Engineer: How does an antibody grip a surface where greasy and aromatic side chains lie among charges of both signs? The target is [ribosomal protein bS18]-alanine N-acetyltransferase from a Marinimicrobia bacterium.

Target: MEKEVIIREAKVNDIEKIMEIERVSFENPWSKPSFFRVMVDDVTKFFVADIDGKVVGYIVYWIIEDEAHVANIAVHPEMRGRGIGKKLLEKVLLDSREKNVSCINLEVNEKNEVAKNFYFKYGFEIVGVRKRYYSGHDDALLLTKKIER

Starting Fv: VH: EVQLQESGPSLVKPSQTLSLTCSVTGDYSIFYEWSWIRKFPGNKLEYMGYIIFEYLTDYHPSLKSRISITRDTSKNQHYLQLSSVTTEDTATYYCANDNRGYWGEGTLVTVSA VL: DIVLTQSPATLSVTPGDSVSLSCRASQSVSNYLHWYQQKSHESPRLLIKYASTLQSGIPSRFSGSGSGTDFTLSINSVETEDFGMYFCQQDQGLPITFGGGTKLEIK

The two are predicted to dock like this:
Amino acid sequence: MEKEVIIREAKVNDIEKIMEIERVSFENPWSKPSFFRVMVDDVTKFFVADIDGKVVGYIVYWIIEDEAHVANIAVHPEMRGRGIGKKLLEKVLLDSREKNVSCINLEVNEKNEVAKNFYFKYGFEIVGVRKRYYSGHDDALLLTKKIER
Amino acid sequence: EVQLQESGPSLVKPSQTLSLTCSVTGDYSIFYEWSWIRKFPGNKLEYMGYIIFEYLTDYHPSLKSRISITRDTSKNQHYLQLSSVTTEDTATYYCANDNRGYWGEGTLVTVSA
Amino acid sequence: DIVLTQSPATLSVTPGDSVSLSCRASQSVSNYLHWYQQKSHESPRLLIKYASTLQSGIPSRFSGSGSGTDFTLSINSVETEDFGMYFCQQDQGLPITFGGGTKLEIK
Repeated sequence: MEKEVIIREAKVNDIEKIMEIERVSFENPWSKPSFFRVMVDDVTKFFVADIDGKVVGYIVYWIIEDEAHVANIAVHPEMRGRGIGKKLLEKVLLDSREKNVSCINLEVNEKNEVAKNFYFKYGFEIVGVRKRYYSGHDDALLLTKKIER
Repeated sequence: EVQLQESGPSLVKPSQTLSLTCSVTGDYSIFYEWSWIRKFPGNKLEYMGYIIFEYLTDYHPSLKSRISITRDTSKNQHYLQLSSVTTEDTATYYCANDNRGYWGEGTLVTVSA
Repeated sequence: DIVLTQSPATLSVTPGDSVSLSCRASQSVSNYLHWYQQKSHESPRLLIKYASTLQSGIPSRFSGSGSGTDFTLSINSVETEDFGMYFCQQDQGLPITFGGGTKLEIK
């Protein structure tokens, strides 16, 4: 019987597990202070995916005016392919609908085919390109999902 | 692949506001941490604070009442303002994306009457 | 504030010697301890992240060890280009703090 994935607000005690995921997920990981600051900020939202008391993913996003921006999202590599990323994005979608947000924006490395396919599957479209954004050779794709009424 | 350059006055009078600009070329993002760090005479380093996103800052508690770090993303620039300076604020000031190991050349600012 | 105490304050060696620089934290910083080198008239250069992770472009004669409160930067067979200041830095807790530095100088 599979354990339920719970999406909940991040807590200070989660930060060590979040840092473990961040450091293996990104070439340019955030520092620990940044996660602490987003946790206490009134504008930024910070949620974790929890399975049986274990943090397996997280999302940081903010909503300003009628747009949501996903600043960071990751799922532990060993836990991918189990719908955890979808549940994290659904949290943004629910919050966005409650606040009459018109779109959700994010960036993804052009060579990250897994993430790109995931976002396209969930209705994100390419709206721009930032040249030489990642590691000097890889472009960043600017993706937007429009939110239906 | 990031280059940072500090600019601003090298001499500031006590009680004035110290204002410095950091200009960044290369890989710039609001999702990176952009910091100001200073080195006092005697080689003591102090992490003054940083900015991430359009707005989120973290400041050293001893400076919180006098410091402001802001940015202009259209110019790839960050700004440090430190108000009510005293001679104790004399230092070499660096801007950095220090988590990734990128630092500016530093600029010496002397606070003197 | 988490205080980082570096020792010795000055270390005089001959090129070819192997040396160890100490950084001690006033409370546990886990492995959130990083090492910088700063030569005269240069900006700090990141050597080691997370206690032991050697950064790209840094010679393999540099290594880091430790966790919690006691950390060591080691240089195996010091070269003339290695003389200068060495700082440790922690970002386990706020505010982010640096050690007072160790000056590595020629004997």

Analyst: The complexes are models, so structures and outcomes alike are predictions, not measurements. Numbering is sequential along each chain. Binder residues are marked heavy or light; all others belong to the target.

Engineer: Categorise heavy p.Trp34Tyr + light p.Gln92Asp: affinity-enhancing, reducing or neutral?

Analyst: Predicted affinity-enhancing, and both edits enter the working design. In CDR-L3, light Asp92 turns a hydrogen bond to Lys32 into a salt bridge, which plausibly outweighs repulsion from nearby Glu16. Heavy position 34 makes no lasting contact either way, but the edits' contributions cannot be separated.

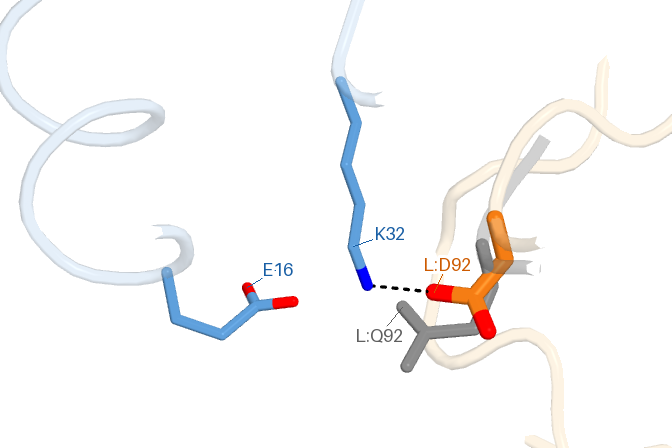
Light p.Gln92Asp, with the old side chain gray, the new one orange, and target Glu16 and Lys32 blue. These views use one predicted model apiece and draw its polar contacts as dashes; the text follows the consensus of the predictions, so the two can differ.

Engineer: Would heavy p.Phe31Leu count as affinity-maturing?

Analyst: Yes, it matures predicted affinity and is kept. This CDR-H1 residue retains its backbone hydrogen bond to Trp30 and its contact with Ala71, but leaves Glu107. Withdrawing a bulky hydrophobic ring from a carboxylate may be the benefit.

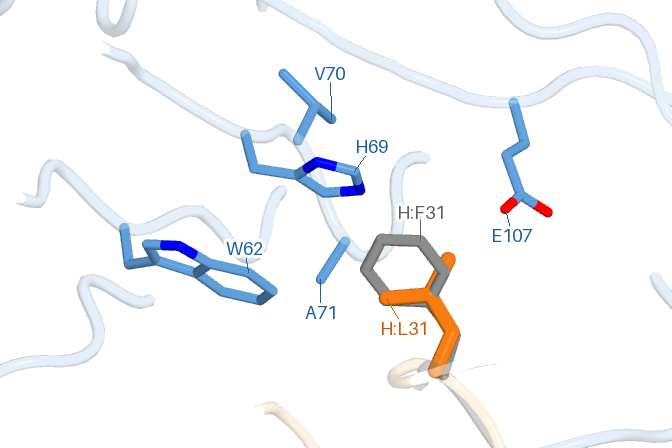
Heavy p.Phe31Leu beside target Trp62, His69, Ala71 and Glu107.

Engineer: Does light p.Asn31Asp favour binding or disfavour it?

Analyst: Neither, the prediction suggests, so the working design stands. A CDR-L1 hydrogen bond to Arg23 becomes a salt bridge, but the cost of stripping water from the charges may cancel the attraction.

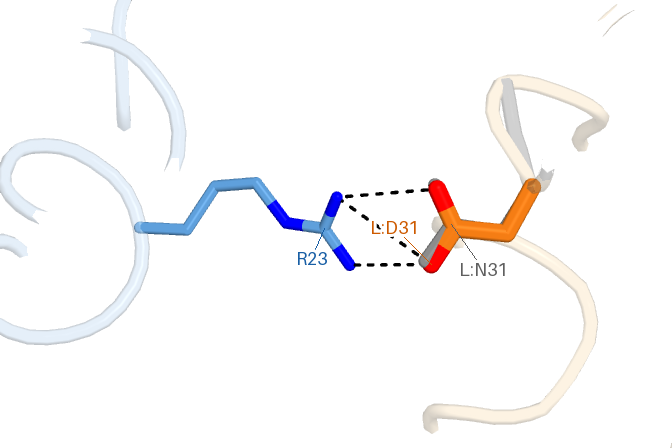
Light p.Asn31Asp beside target Arg23.

Engineer: What would you anticipate from heavy p.Leu56Ala + light p.Tyr32Phe?

Analyst: A steep decline in predicted binding; neither is kept. In CDR-H2, heavy Leu56 rests against Arg37, Val38 and Asp41, contacts that alanine loses, and neighbouring heavy Tyr55 lets go of Val43, Thr44 and Trp62. Light Phe32 still meets Met19 and Lys32 but lacks the hydroxyl for bonding to Glu16. Either edit could be responsible.

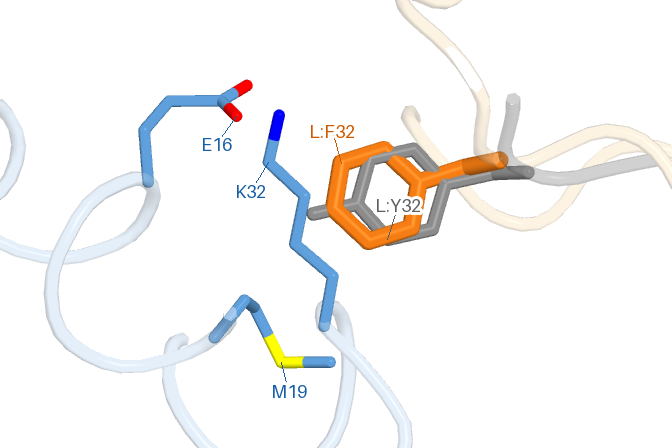
Light p.Tyr32Phe with target Glu16, Met19 and Lys32.

Engineer: Does heavy p.Tyr28Phe + heavy p.Tyr50Leu give the target a stronger partner than the working design?

Analyst: No, a far weaker one as modelled, so both tyrosines stay. Heavy Tyr50 hydrogen-bonds to Ser34 and Arg37, whereas leucine only grazes Ser34. The backbone bond from heavy Leu31 to Trp30 also disappears. Heavy position 28 hardly reaches the target with either ring, making heavy position 50 the likelier, though unproven, cause.

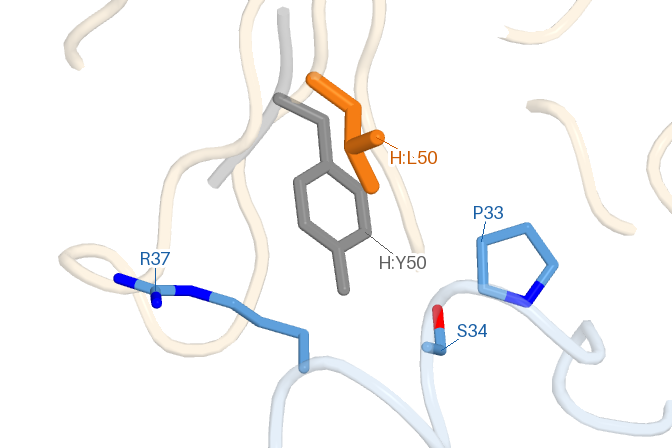
Heavy p.Tyr50Leu with target Pro33, Ser34 and Arg37.

Engineer: I need a binder at least as good as the working design. Does the heavy p.Phe53Ile variant clear that bar?

Analyst: No, it is predicted to fall short and is dropped. The CDR-H2 phenylalanine spans Trp30, Val38, Trp62 and Ala71, while isoleucine reaches only the tryptophans. A broad ring seems to fill this hydrophobic patch better than a branched chain.

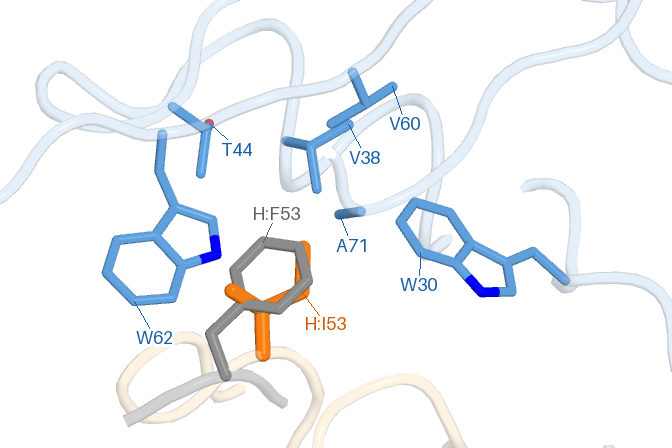
Heavy p.Phe53Ile among target Trp30, Val38, Trp62 and Ala71.

Engineer: How would you categorise the effect of heavy p.Leu56Trp on affinity?

Analyst: Strongly affinity-reducing in the prediction, so leucine stays. Tryptophan keeps Arg37, Val38 and Asp41 and adds Thr44, but heavy Asp27, heavy Ile30 and heavy Tyr55 lose Arg132, Trp62 and Val43, respectively. Its bulk may unseat the surrounding loops.

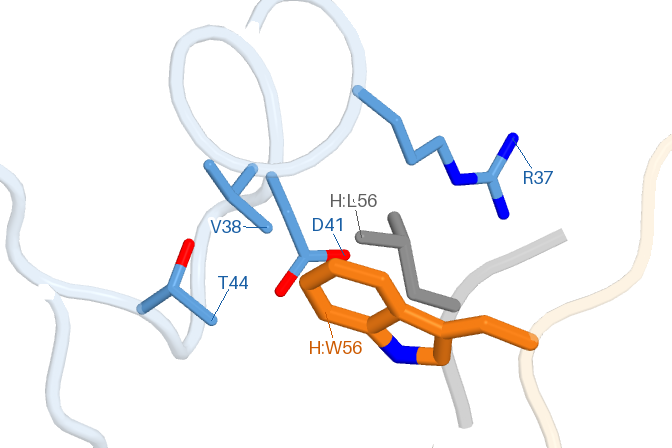
Heavy p.Leu56Trp with target Arg37, Val38, Asp41 and Thr44.

Engineer: Would heavy p.Ile52Leu + heavy p.Tyr55Trp mature affinity?

Analyst: Yes, computed affinity rises, and both join the working design. Like the tyrosine, heavy Trp55 lies against Val43, Trp62 and Ile64. It now leans on Thr44 and hydrogen-bonds to Asp41 instead. An indole offers a wide face and a donor, apparently suiting this mixed patch. Heavy position 52 loosens against Trp30, so the tryptophan looks the likelier contributor, though the edits come together.

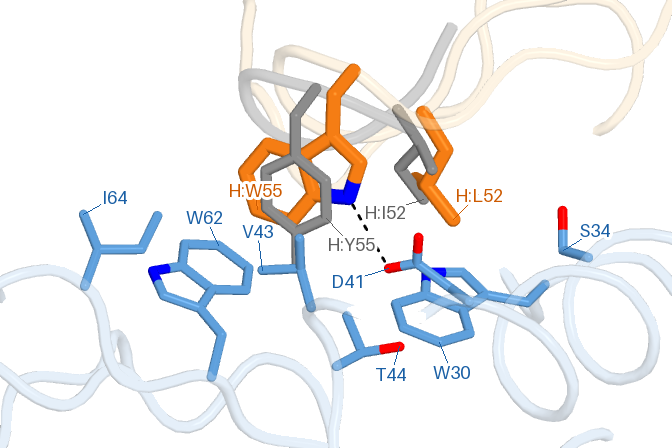
Heavy p.Ile52Leu + heavy p.Tyr55Trp with target Trp30, Asp41, Val43, Thr44, Trp62 and Ile64.

Engineer: Is binding favoured or disfavoured by heavy p.Ser29Trp + heavy p.Trp55His?

Analyst: Heavily disfavoured in the model; neither carries forward. Heavy His55 preserves the Asp41 bond but gives up Val43, Thr44, Trp62 and Ile64. Heavy Trp29 bonds to Glu107 and presses against Arg130, both of which serine only brushes. The lost packing may dominate, though bulk at heavy position 29 could also hurt.

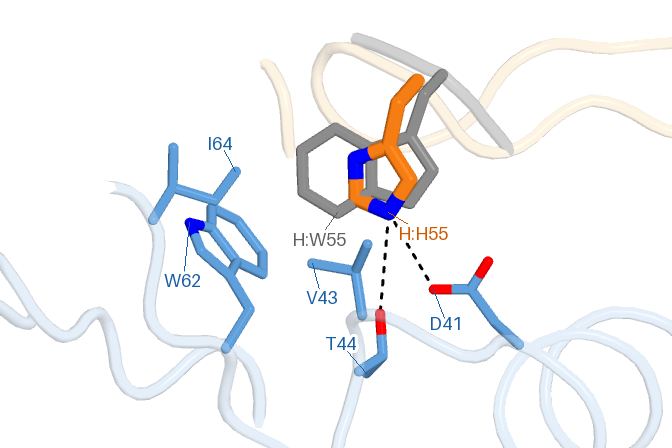
Heavy p.Trp55His with target Asp41, Val43, Thr44, Trp62 and Ile64.

Engineer: What outcome would you expect from heavy p.Ser29Arg?

Analyst: A decline in predicted binding, so serine remains. Arginine reaches Tyr133 and Tyr134, but Arg130 loses its salt bridge with heavy Asp27 and its bond to the backbone of heavy Tyr28. Heavy Ile30 also leaves Trp62. The new contacts seem to draw CDR-H1 away from more useful ones.

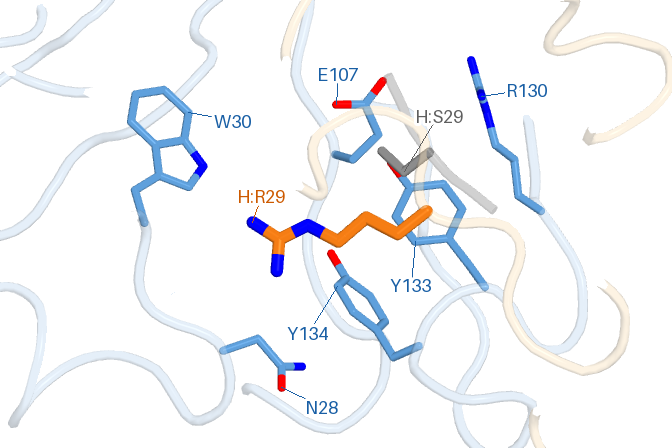
Heavy p.Ser29Arg near target Glu107, Arg130, Tyr133 and Tyr134.

Engineer: Check whether heavy p.Leu31Asn + heavy p.Asp58Gly gives the target a stronger partner.

Analyst: No, the prediction is a weaker one, and the variant is set aside. Heavy Asn31 gains a hydrogen bond to His69 but abandons Trp62. Heavy Gly58 forfeits the salt bridge to Arg37, and heavy Tyr50 loses its bonds to Ser34. Either edit, or both, may account for the drop.

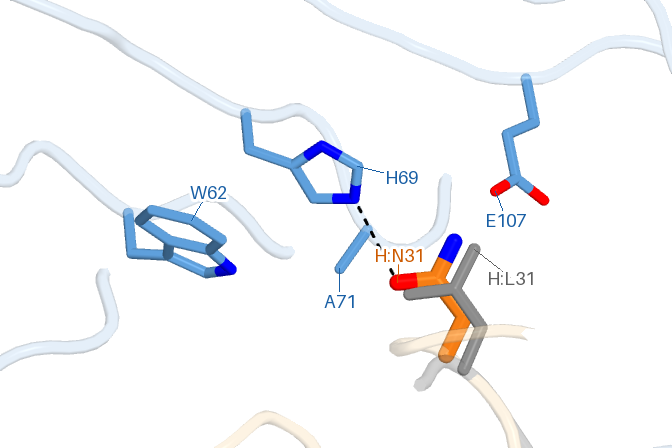
Heavy p.Leu31Asn beside target Trp62, His69, Ala71 and Glu107.

Engineer: Does the heavy p.Trp55Gln variant at least match the working design?

Analyst: No, its computed binding falls short, so tryptophan stays. Glutamine holds neither the Asp41 bond nor the contacts with Val43, Thr44, Trp62 and Ile64. This lone edit supports the inference that a large ring matters here.

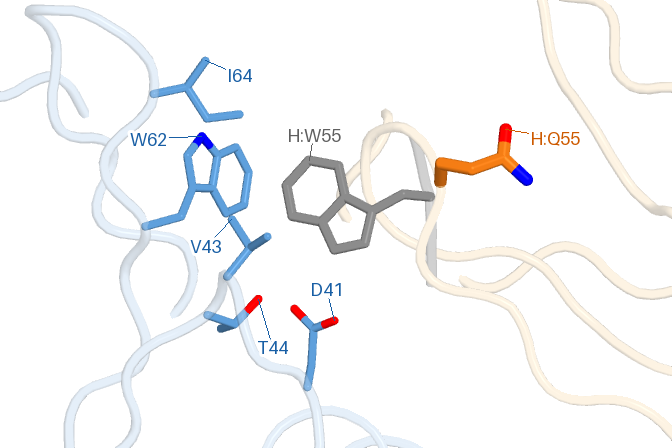
Heavy p.Trp55Gln with target Asp41, Val43, Thr44, Trp62 and Ile64.

Engineer: Categorise heavy p.Phe53Leu + light p.Asp92Gln: enhancing, reducing or neutral?

Analyst: Predicted to be sharply affinity-reducing; neither is adopted. Heavy Leu53 retains Trp62 but loses Trp30, Val38, Thr44 and Ala71, while light Gln92 returns the Lys32 salt bridge to a hydrogen bond. Earlier variants suggest both could hurt, but their shares are unknown.

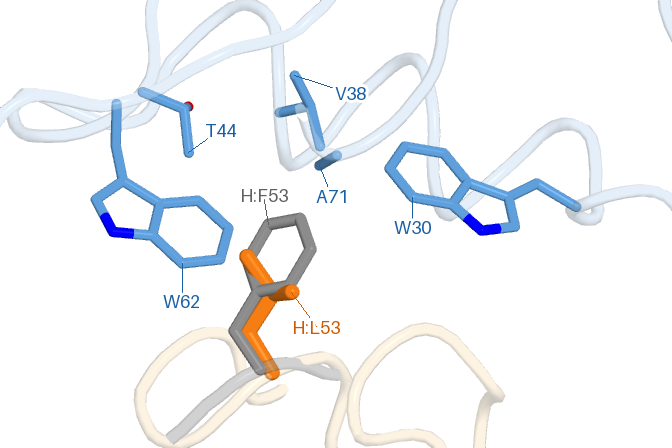
Heavy p.Phe53Leu among target Trp30, Val38, Thr44, Trp62 and Ala71.

Engineer: Would heavy p.Tyr102Phe be an affinity-maturing edit?

Analyst: No, predicted affinity stays flat, and the working design is unchanged. Neither ring at this CDR-H3 position holds a contact with the target, so the hydroxyl appears dispensable.

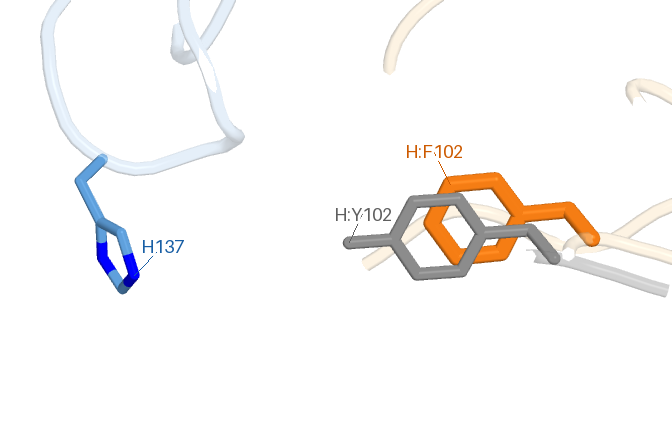
Heavy p.Tyr102Phe with target His137.

Engineer: Which design comes out best overall?

Analyst: The one carrying heavy p.Phe31Leu + heavy p.Trp34Tyr + heavy p.Ile52Leu + heavy p.Tyr55Trp + light p.Gln92Asp. It is predicted to bind far better than the start, with a confidently modelled interface.

Final Fv: VH: EVQLQESGPSLVKPSQTLSLTCSVTGDYSILYEYSWIRKFPGNKLEYMGYILFEWLTDYHPSLKSRISITRDTSKNQHYLQLSSVTTEDTATYYCANDNRGYWGEGTLVTVSA VL: DIVLTQSPATLSVTPGDSVSLSCRASQSVSNYLHWYQQKSHESPRLLIKYASTLQSGIPSRFSGSGSGTDFTLSINSVETEDFGMYFCQQDDGLPITFGGGTKLEIK

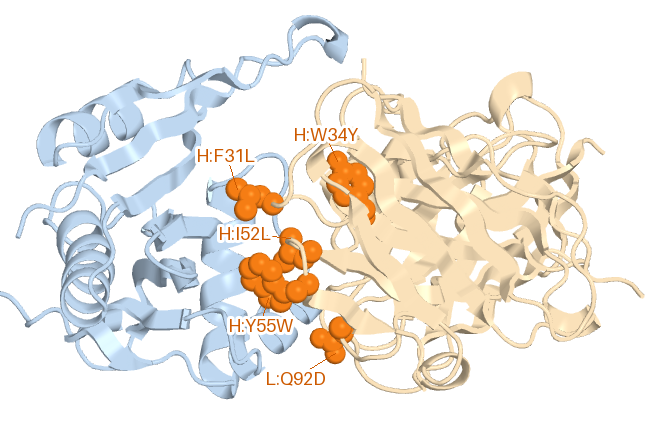
The whole final complex, with the target pale blue, the binder pale orange and side chains that differ from the start as orange spheres.

Engineer: What does this target want from a binder?

Analyst: The predictions favour a closely fitted hydrophobic centre: the ring of heavy Phe53 against Trp30, Val38 and Trp62, and the larger heavy Trp55 covering Val43 and Ile64 while bonding to Asp41. Medium-sized leucines suit heavy positions 31 and 56.

Around that centre, they favour designs with acidic heavy Asp58 and light Asp92 facing Arg37 and Lys32, and with heavy Tyr50 and light Tyr32 bonding to Ser34 and Glu16, although that evidence comes from paired edits.

They argue against replacing the central rings with smaller side chains, enlarging heavy position 29 or 56, and counting a new contact as a gain before checking what its neighbours lose.